Designing a minibinder for a PadR family regulator

The target is a PadR family transcriptional regulator from Bacillota.

Target sequence: MFDAAFKLLNLFSQVGEIHGRKKLQKMVHLLKKGGVAFPFKYEYHHYGPYSAQLQSEINSLVYNGFLAEKKENDTYVYSLTDQGRRFKEKLAECLHYQFEIKKTLVNLLAEKNSQFLEMVSTFAFLIDAGYDAAAAKEKCLELKPHLQKHIDEAIAFYEKNFLQ

Starting binder sequence: MAFTDEQIRKFVDEFDKEEPDFAKKYKKGRYKKFLKYYEKIIKFFGLDPSKFSLKELIDLVVEVLYYYAENPKFFDYLDN

Here is the predicted structure of the unmutated complex.
Amino acid sequence: MFDAAFKLLNLFSQVGEIHGRKKLQKMVHLLKKGGVAFPFKYEYHHYGPYSAQLQSEINSLVYNGFLAEKKENDTYVYSLTDQGRRFKEKLAECLHYQFEIKKTLVNLLAEKNSQFLEMVSTFAFLIDAGYDAAAAKEKCLELKPHLQKHIDEAIAFYEKNFLQ
Amino acid sequence: MAFTDEQIRKFVDEFDKEEPDFAKKYKKGRYKKFLKYYEKIIKFFGLDPSKFSLKELIDLVVEVLYYYAENPKFFDYLDN
């Protein structure tokens, strides 16, 4: 059963590289919030929204040679290998695996830096937990005071891309 | 890593219990088709058998055979 692998390999086929474990976590969290059917459960940890299931799947994909992991400037860079691309294509073509990726949303998130996505991700998580917008803003500033410069733009970005 | 005949027989038997309508459809020669094609299927998908559990490799082969057990053209394609 390779459903989670297939979905992640499609993400990397779209973006090429993702720089940093934090950015990867926040991108997938926000894609899931945007309706992409990732199977990863998110919880709020001391460091913000996080999925251990996602990290475990990434580690498996690296071990199996489907993703490359490189350490650059004290951060981890993940990219799709040729073997991973071929595996993804064969799952789709031969075993009829399907995954609707939201290309516009993926590209929009991929261009944002990790700190901005952390603030958006935290706000989104608090909204899902039942906070109204004003309470979620106050809680974000309490939890992430070092990211306060991002809060207004993060809320605007959330409202533009995730409210329906 | 090659599967033993016992491992293959056990897995095919378990699959037949879970998918009885499929098993009715092509029950003859199922075990021989598994033995004939499992290495080609694993190679075609680009899997290193030493990096996967036996269950993962068997699950992949069974999934392929679920779709293609009665399609000899697909198995000719695996040789390319």

All structures and effects on binding described here come from a predictive model, and none from a laboratory measurement.

Candidate 1. What happens with asparagine in place of Tyr68, in the binder's fourth helix?

Result: Predicted affinity is about unchanged. Asparagine keeps the hydrogen bond to the backbone of target Cys94 but loses the ring's packing against that residue, suggesting that this packing is dispensable. The starting sequence remains the working design, which changes only when a candidate improves on it.

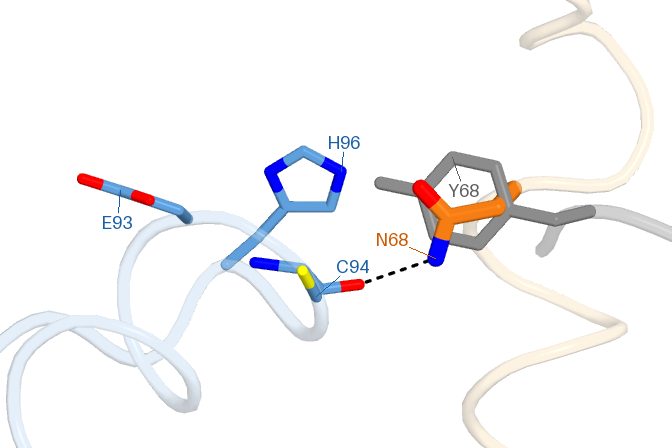
Asparagine (orange, new) in place of Tyr68 (gray, old), with target Glu93, Cys94 and His96 (blue). Throughout, dashed lines are the polar contacts of just the one model drawn; the text counts only contacts that most of the models share.

Candidate 2. What is the effect of isoleucine in place of Phe44, in the binder's third helix?

Result: The candidate is predicted to bind worse. Phe44 lies against target Lys90 and Cys94, and its backbone hydrogen-bonds to Lys90. Isoleucine retains only the Lys90 packing, perhaps because its shorter, branched side chain cannot span both residues.

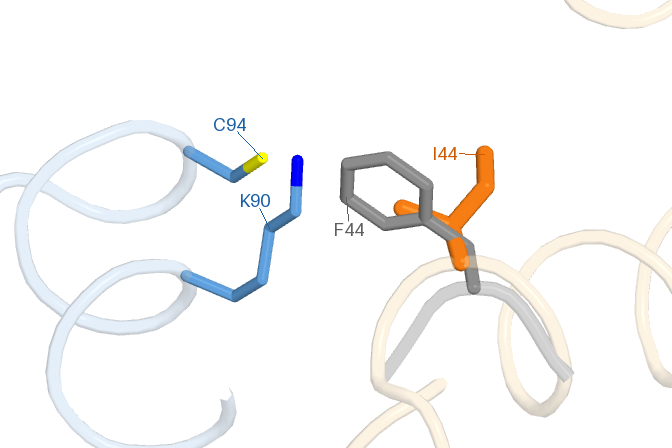
Isoleucine in place of Phe44, with target Lys90 and Cys94.

Candidate 3. How does the binder fare with tyrosine in place of loop residue Lys51 and histidine in place of Tyr67 in helix 4?

Result: Predicted affinity falls. Position 51 shifts from target Tyr63 to Asn64. Where Tyr67 rests on target Leu95 and His96, the smaller, more polar histidine only grazes Leu95. Either mutation could be responsible.

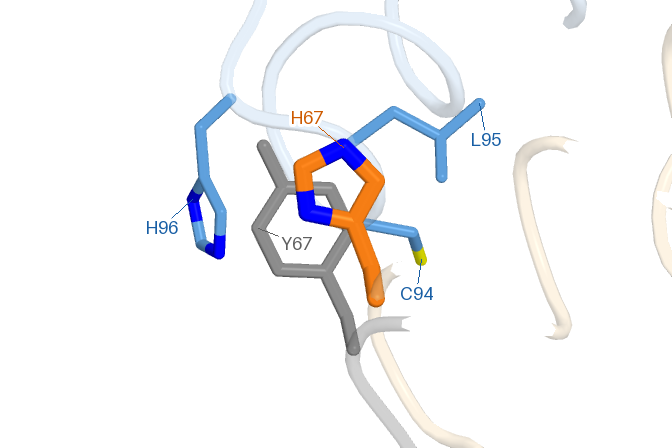
Histidine in place of Tyr67, with target Cys94, Leu95 and His96.

Candidate 4. What follows from leucine in place of both Phe45 in helix 3 and Asp79 in helix 5?

Result: Binding is far less likely, by the model, which cannot place this binder reliably. Phe45 nestles among target Phe87, Lys90, Leu91 and Leu95, whereas Asp79 has no consistent contact. Losing the ring is the likelier cause, though it is not tested alone.

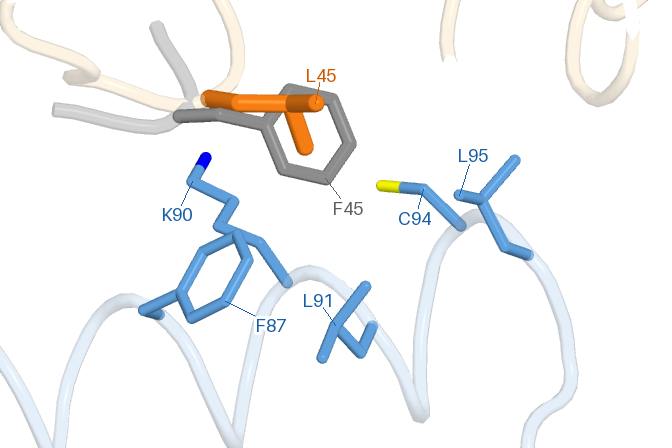
Leucine in place of Phe45, with target Phe87, Lys90, Leu91 and Leu95.

Candidate 5. What about serine in place of Phe45, tryptophan in place of Lys51 and lysine in place of Glu56 in helix 4?

Result: Predicted affinity falls sharply, and no dependable complex emerges. Small, polar serine seems a poor match for the hydrophobic patch that Phe45 covers. However, Lys51 touches target Tyr63 and Glu56 brushes target Phe2, so those mutations may also matter.

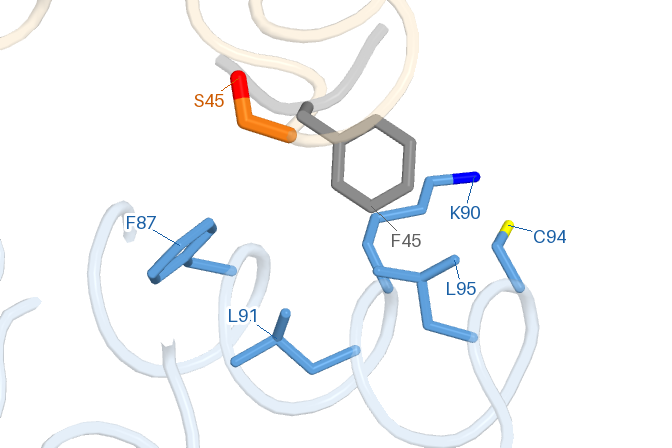
Serine in place of Phe45, with target Phe87, Lys90, Leu91 and Leu95.

Candidate 6. What comes of tyrosine in place of Phe44 and, in helix 4, valine in place of Leu60 and leucine in place of Val64?

Result: This candidate is predicted to bind far worse, and its position on the target is uncertain. In the working design, Phe44 meets target Lys90 and Cys94, Leu60 meets target Phe2, and Val64 meets target Leu95. Resizing all three side chains may spoil their fit.

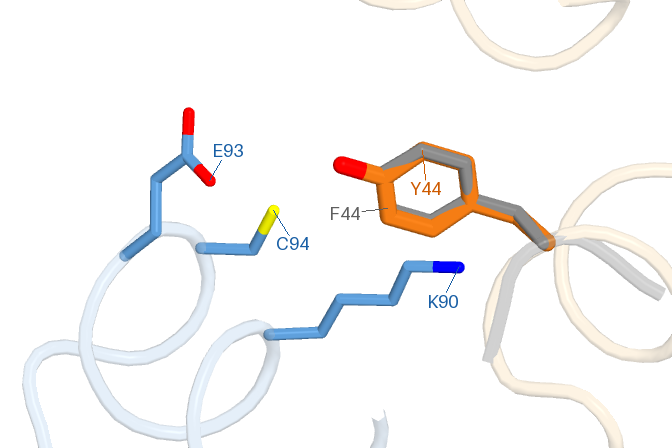
Tyrosine in place of Phe44, with target Lys90, Glu93 and Cys94.

Candidate 7. What happens with phenylalanine in place of Glu56?

Result: Predicted affinity rises. Glutamate hardly reaches target Phe2, while phenylalanine packs against target Phe2, Phe66 and Phe87. An uncharged ring probably suits this aromatic cluster better than a carboxylate, which prefers water. Elsewhere, binder Phe15 and Phe22 gain contact with target Met1, although Phe44 loses its backbone hydrogen bond to target Lys90. This becomes the working design.

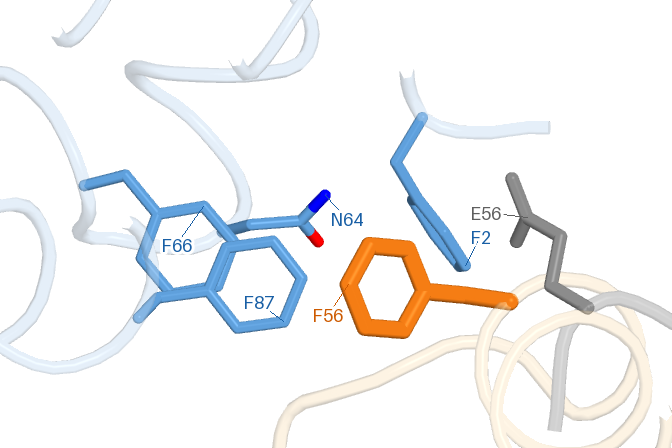
Phenylalanine in place of Glu56, with target Phe2, Phe66 and Phe87.

Candidate 8. What is the effect of lysine in place of Tyr67?

Result: The candidate is predicted to bind about as well, so the working design keeps tyrosine. Both side chains lie against target Leu95 and His96 and hydrogen-bond to His96. Lysine's long hydrocarbon stem can apparently stand in for the ring.

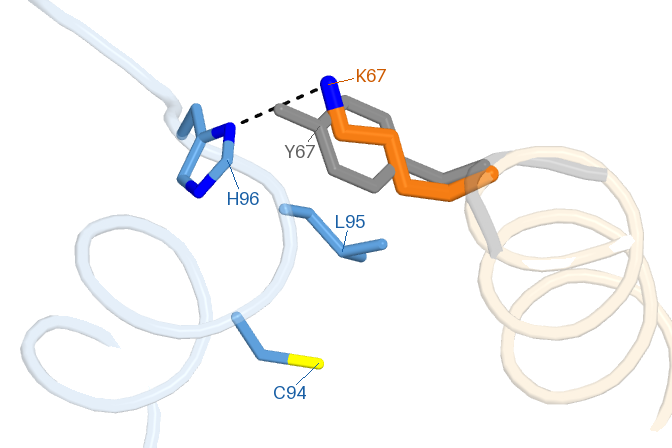
Lysine in place of Tyr67, with target Cys94, Leu95 and His96.

Candidate 9. How does the binder fare with tyrosine in place of Phe44, isoleucine in place of Phe56 and methionine in place of Tyr68?

Result: Predicted affinity falls steeply, with no trustworthy arrangement to inspect. Possible causes are an added hydroxyl near target Lys90 and Cys94, removal of the ring from the target's aromatic cluster, and methionine's inability to replace tyrosine as a hydrogen-bond donor to target Cys94.

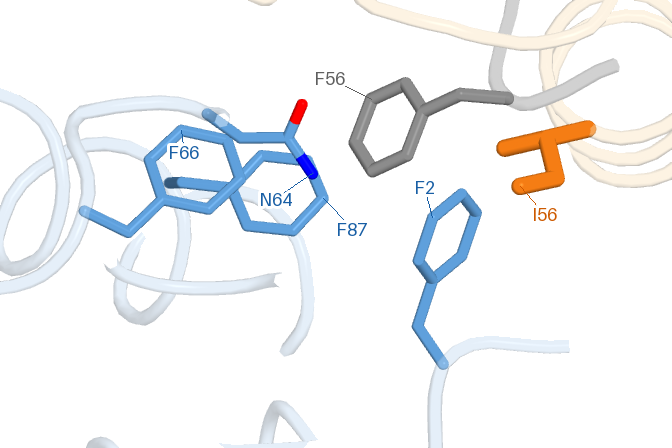
Isoleucine in place of Phe56, with target Phe2, Phe66 and Phe87.

Candidate 10. What follows from tyrosine in place of Leu47 and tryptophan in place of Phe52, both in the loop between helices 3 and 4?

Result: By the model, this candidate is far less likely to bind. Leu47 packs against target Phe66 and Phe87, but tyrosine finds no lasting contact. Tryptophan keeps Phe52's contact with target Phe66 and loses the one with Asn64. Binder Ser53 now meets target Tyr63 and Asn64, suggesting that the bulkier residues shift the loop.

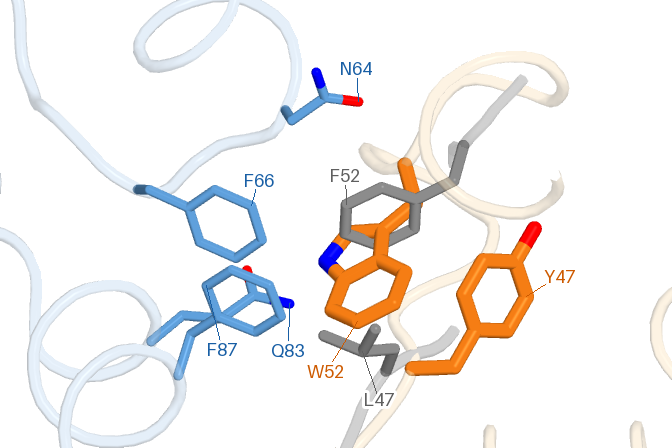
Tryptophan in place of Phe52 and tyrosine in place of Leu47, with target Asn64, Phe66 and Phe87.

Candidate 11. What about alanine in place of Lys33 in helix 3, lysine in place of loop residue Pro49 and glutamate in place of Phe56?

Result: It is predicted to bind far worse. Positions 33 and 49 have no consistent target contact before or after. Glu56 gives up the aromatic cluster and only skims target Phe2. This reverses candidate 7 and probably explains much of the loss.

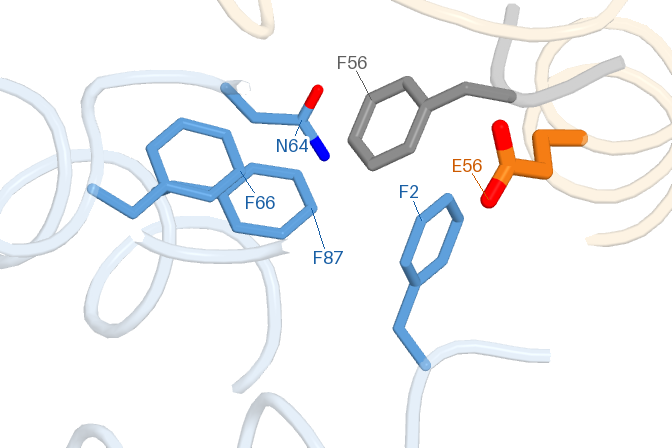
Glutamate in place of Phe56, with target Phe2, Phe66 and Phe87.

Candidate 12. What comes of phenylalanine in place of Asp59 and asparagine in place of Tyr68, both in helix 4?

Result: The candidate is predicted to bind better, and both mutations enter the working design. Position 59 still touches target Met1 and Phe2, now with a nonpolar side chain to match theirs, and binder Glu18 and Glu19 also reach Met1. Asn68 loses the packing against target Cys94 but keeps the hydrogen bond. Since asparagine makes little difference in candidate 1, Phe59 is the likelier contributor, though it is never tried alone.

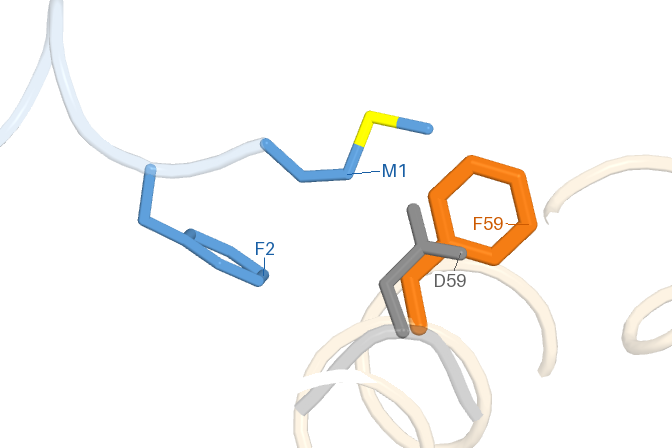
Phenylalanine in place of Asp59, with target Met1 and Phe2.

Candidate 13. What happens with leucine in place of Tyr67 and lysine in place of Asn68?

Result: Predicted affinity falls. Leucine stays against target Cys94 and Leu95 but loses His96, while Lys68 lacks the hydrogen bond to the target's Cys94 backbone. Binder Phe15, Glu18 and Glu19 also leave target Met1, so the cost may be spread across the interface.

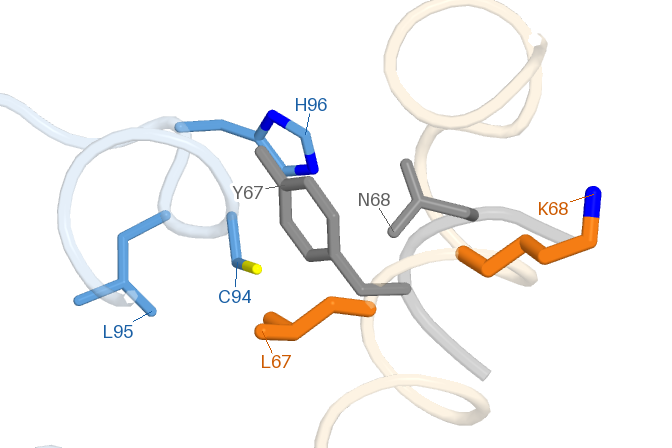
Leucine in place of Tyr67 and lysine in place of Asn68, with target Cys94, Leu95 and His96.

Candidate 14. What is the effect of leucine in place of Phe15 in helix 1, alanine in place of Phe45 and alanine in place of Glu63 in helix 4?

Result: The model finds binding far less likely and gives no reliable complex. Beforehand, Phe15 touches target Met1, Phe45 covers the patch around target Phe87, and Glu63 hydrogen-bonds to target Tyr97 and the Met1 backbone. Alanine can supply neither broad packing nor side-chain hydrogen bonds, but the three effects cannot be separated.

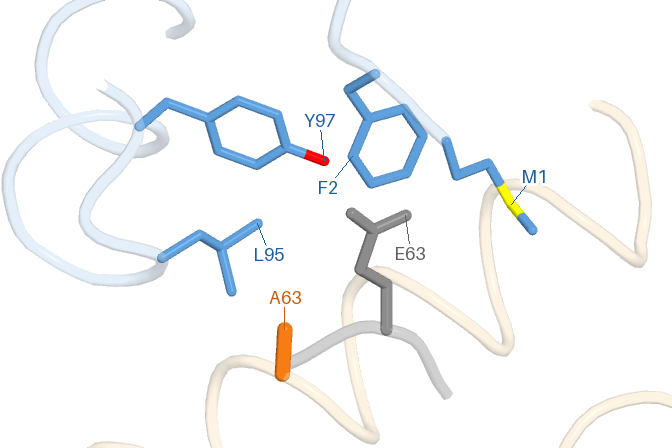
Alanine in place of Glu63, with target Met1, Leu95 and Tyr97.

Candidate 15. How does the binder fare with methionine in place of Phe44, leucine in place of Phe52 and phenylalanine in place of Tyr67?

Result: It is predicted to bind far worse. Met44 keeps target Cys94 but loses Lys90 and Glu93. Leu52 retains target Asn64 and Phe66, while Phe67 keeps target Leu95 and His96 but loses Cys94. Thinner packing may add up, although the contacts do not fully explain so large a drop.

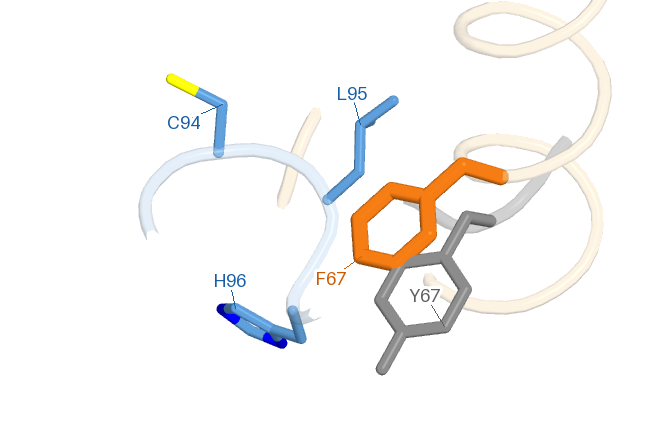
Phenylalanine in place of Tyr67, with target Cys94, Leu95 and His96.

Candidate 16. What follows from lysine in place of Ala2 near the binder's amino terminus, alanine in place of Val12 in helix 1 and lysine in place of Tyr67?

Result: Binding is more likely, by the model, and all three mutations join the working design. Lys67 gives up tyrosine's packing against target Cys94 and His96, but stays on Leu95 and hydrogen-bonds to its backbone. Positions 2 and 12 make no regular target contact in either form. The new bond may help, but lysine alone changes little in candidate 8, so the gain may depend on the altered surroundings or on indirect effects of the other mutations.

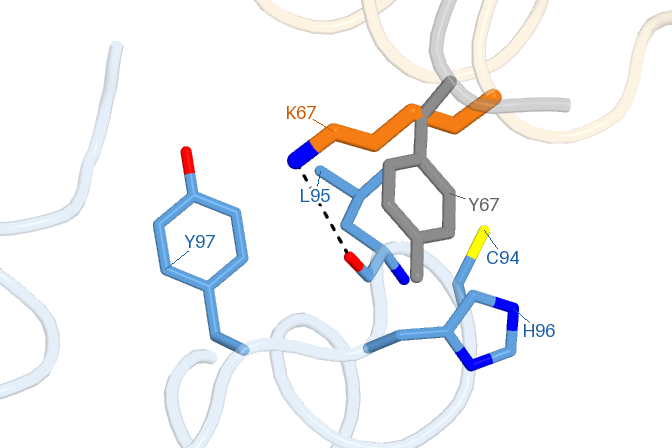
Lysine in place of Tyr67, with target Cys94, Leu95, His96 and Tyr97.

Candidate 17. What about leucine in place of Phe15, proline in place of Phe56 and glutamine in place of Glu63?

Result: Predicted affinity falls a long way. Leu15 loses target Met1. Pro56 touches target Met1 and Phe2 but leaves Phe66 and Phe87, and proline may also distort helix 4. Gln63 lacks glutamate's hydrogen bonds and only brushes target Met1, Leu95 and Tyr97. All three could contribute.

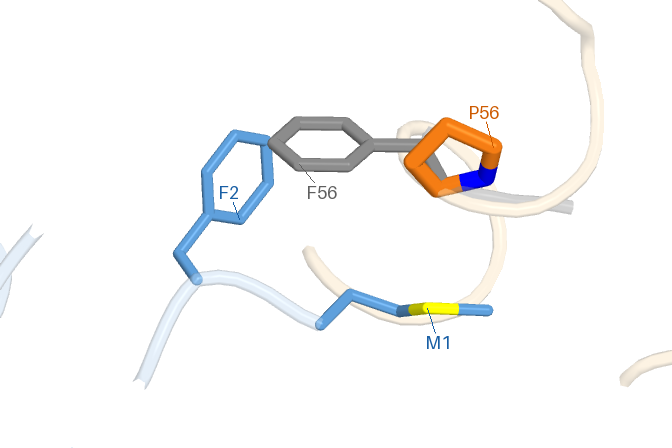
Proline in place of Phe56, with the old binder overlaid on the new pose beside target Met1 and Phe2.

Candidate 18. What comes of histidine in place of Phe44 and glutamine in place of Phe59?

Result: The candidate is predicted to bind worse. His44 trades packing against target Lys90 and Cys94 for hydrogen bonds to Lys90 and Glu93. Position 59 moves from target Met1 to Phe2, and binder Glu63 loses its bond to the Met1 backbone. The new polar contacts apparently do not repay these losses.

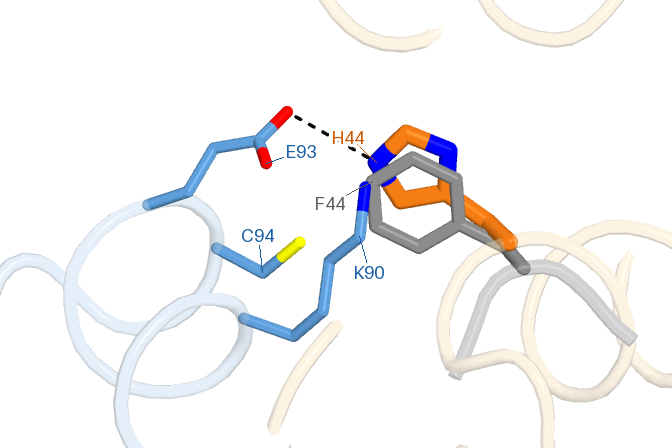
Histidine in place of Phe44, with target Lys90, Glu93 and Cys94.

The best design overall is candidate 16, which carries Lys2, Ala12, Phe56, Phe59, Lys67 and Asn68. It is predicted to bind far better than the starting design, with a confidently modelled interface.

Final binder sequence: MKFTDEQIRKFADEFDKEEPDFAKKYKKGRYKKFLKYYEKIIKFFGLDPSKFSLKFLIFLVVEVLYKNAENPKFFDYLDN

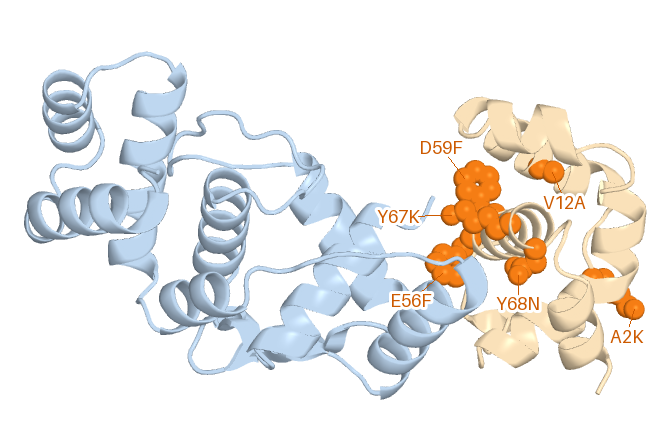
The final complex, with the target pale blue, the binder pale orange and side chains that differ from the start as orange spheres.

The predictions favor a binder that covers the target's hydrophobic surface with well-fitted nonpolar side chains. The clearest cases are phenylalanine at position 56, against target Phe2, Phe66 and Phe87, and at position 44, against target Lys90 and Cys94. Combined mutations also support Phe45 beside target Phe87, Phe59 on target Met1, and Leu47 and Phe52 on target Phe66, with Phe15, Leu60 and Val64 extending the packing.

Around this core, the model favors hydrogen-bonding side chains: glutamate at 63 for target Met1 and Tyr97, lysine or tyrosine at 67 beside target Leu95, and asparagine or tyrosine at 68 for the target's Cys94 backbone. It disfavors candidates that replace the phenylalanines at 44, 45 or 56, enlarge loop residues 47 and 52 together, or remove the hydrogen bonds at 63 and 68. Much of that evidence comes from several mutations made at once, so each one's share remains uncertain.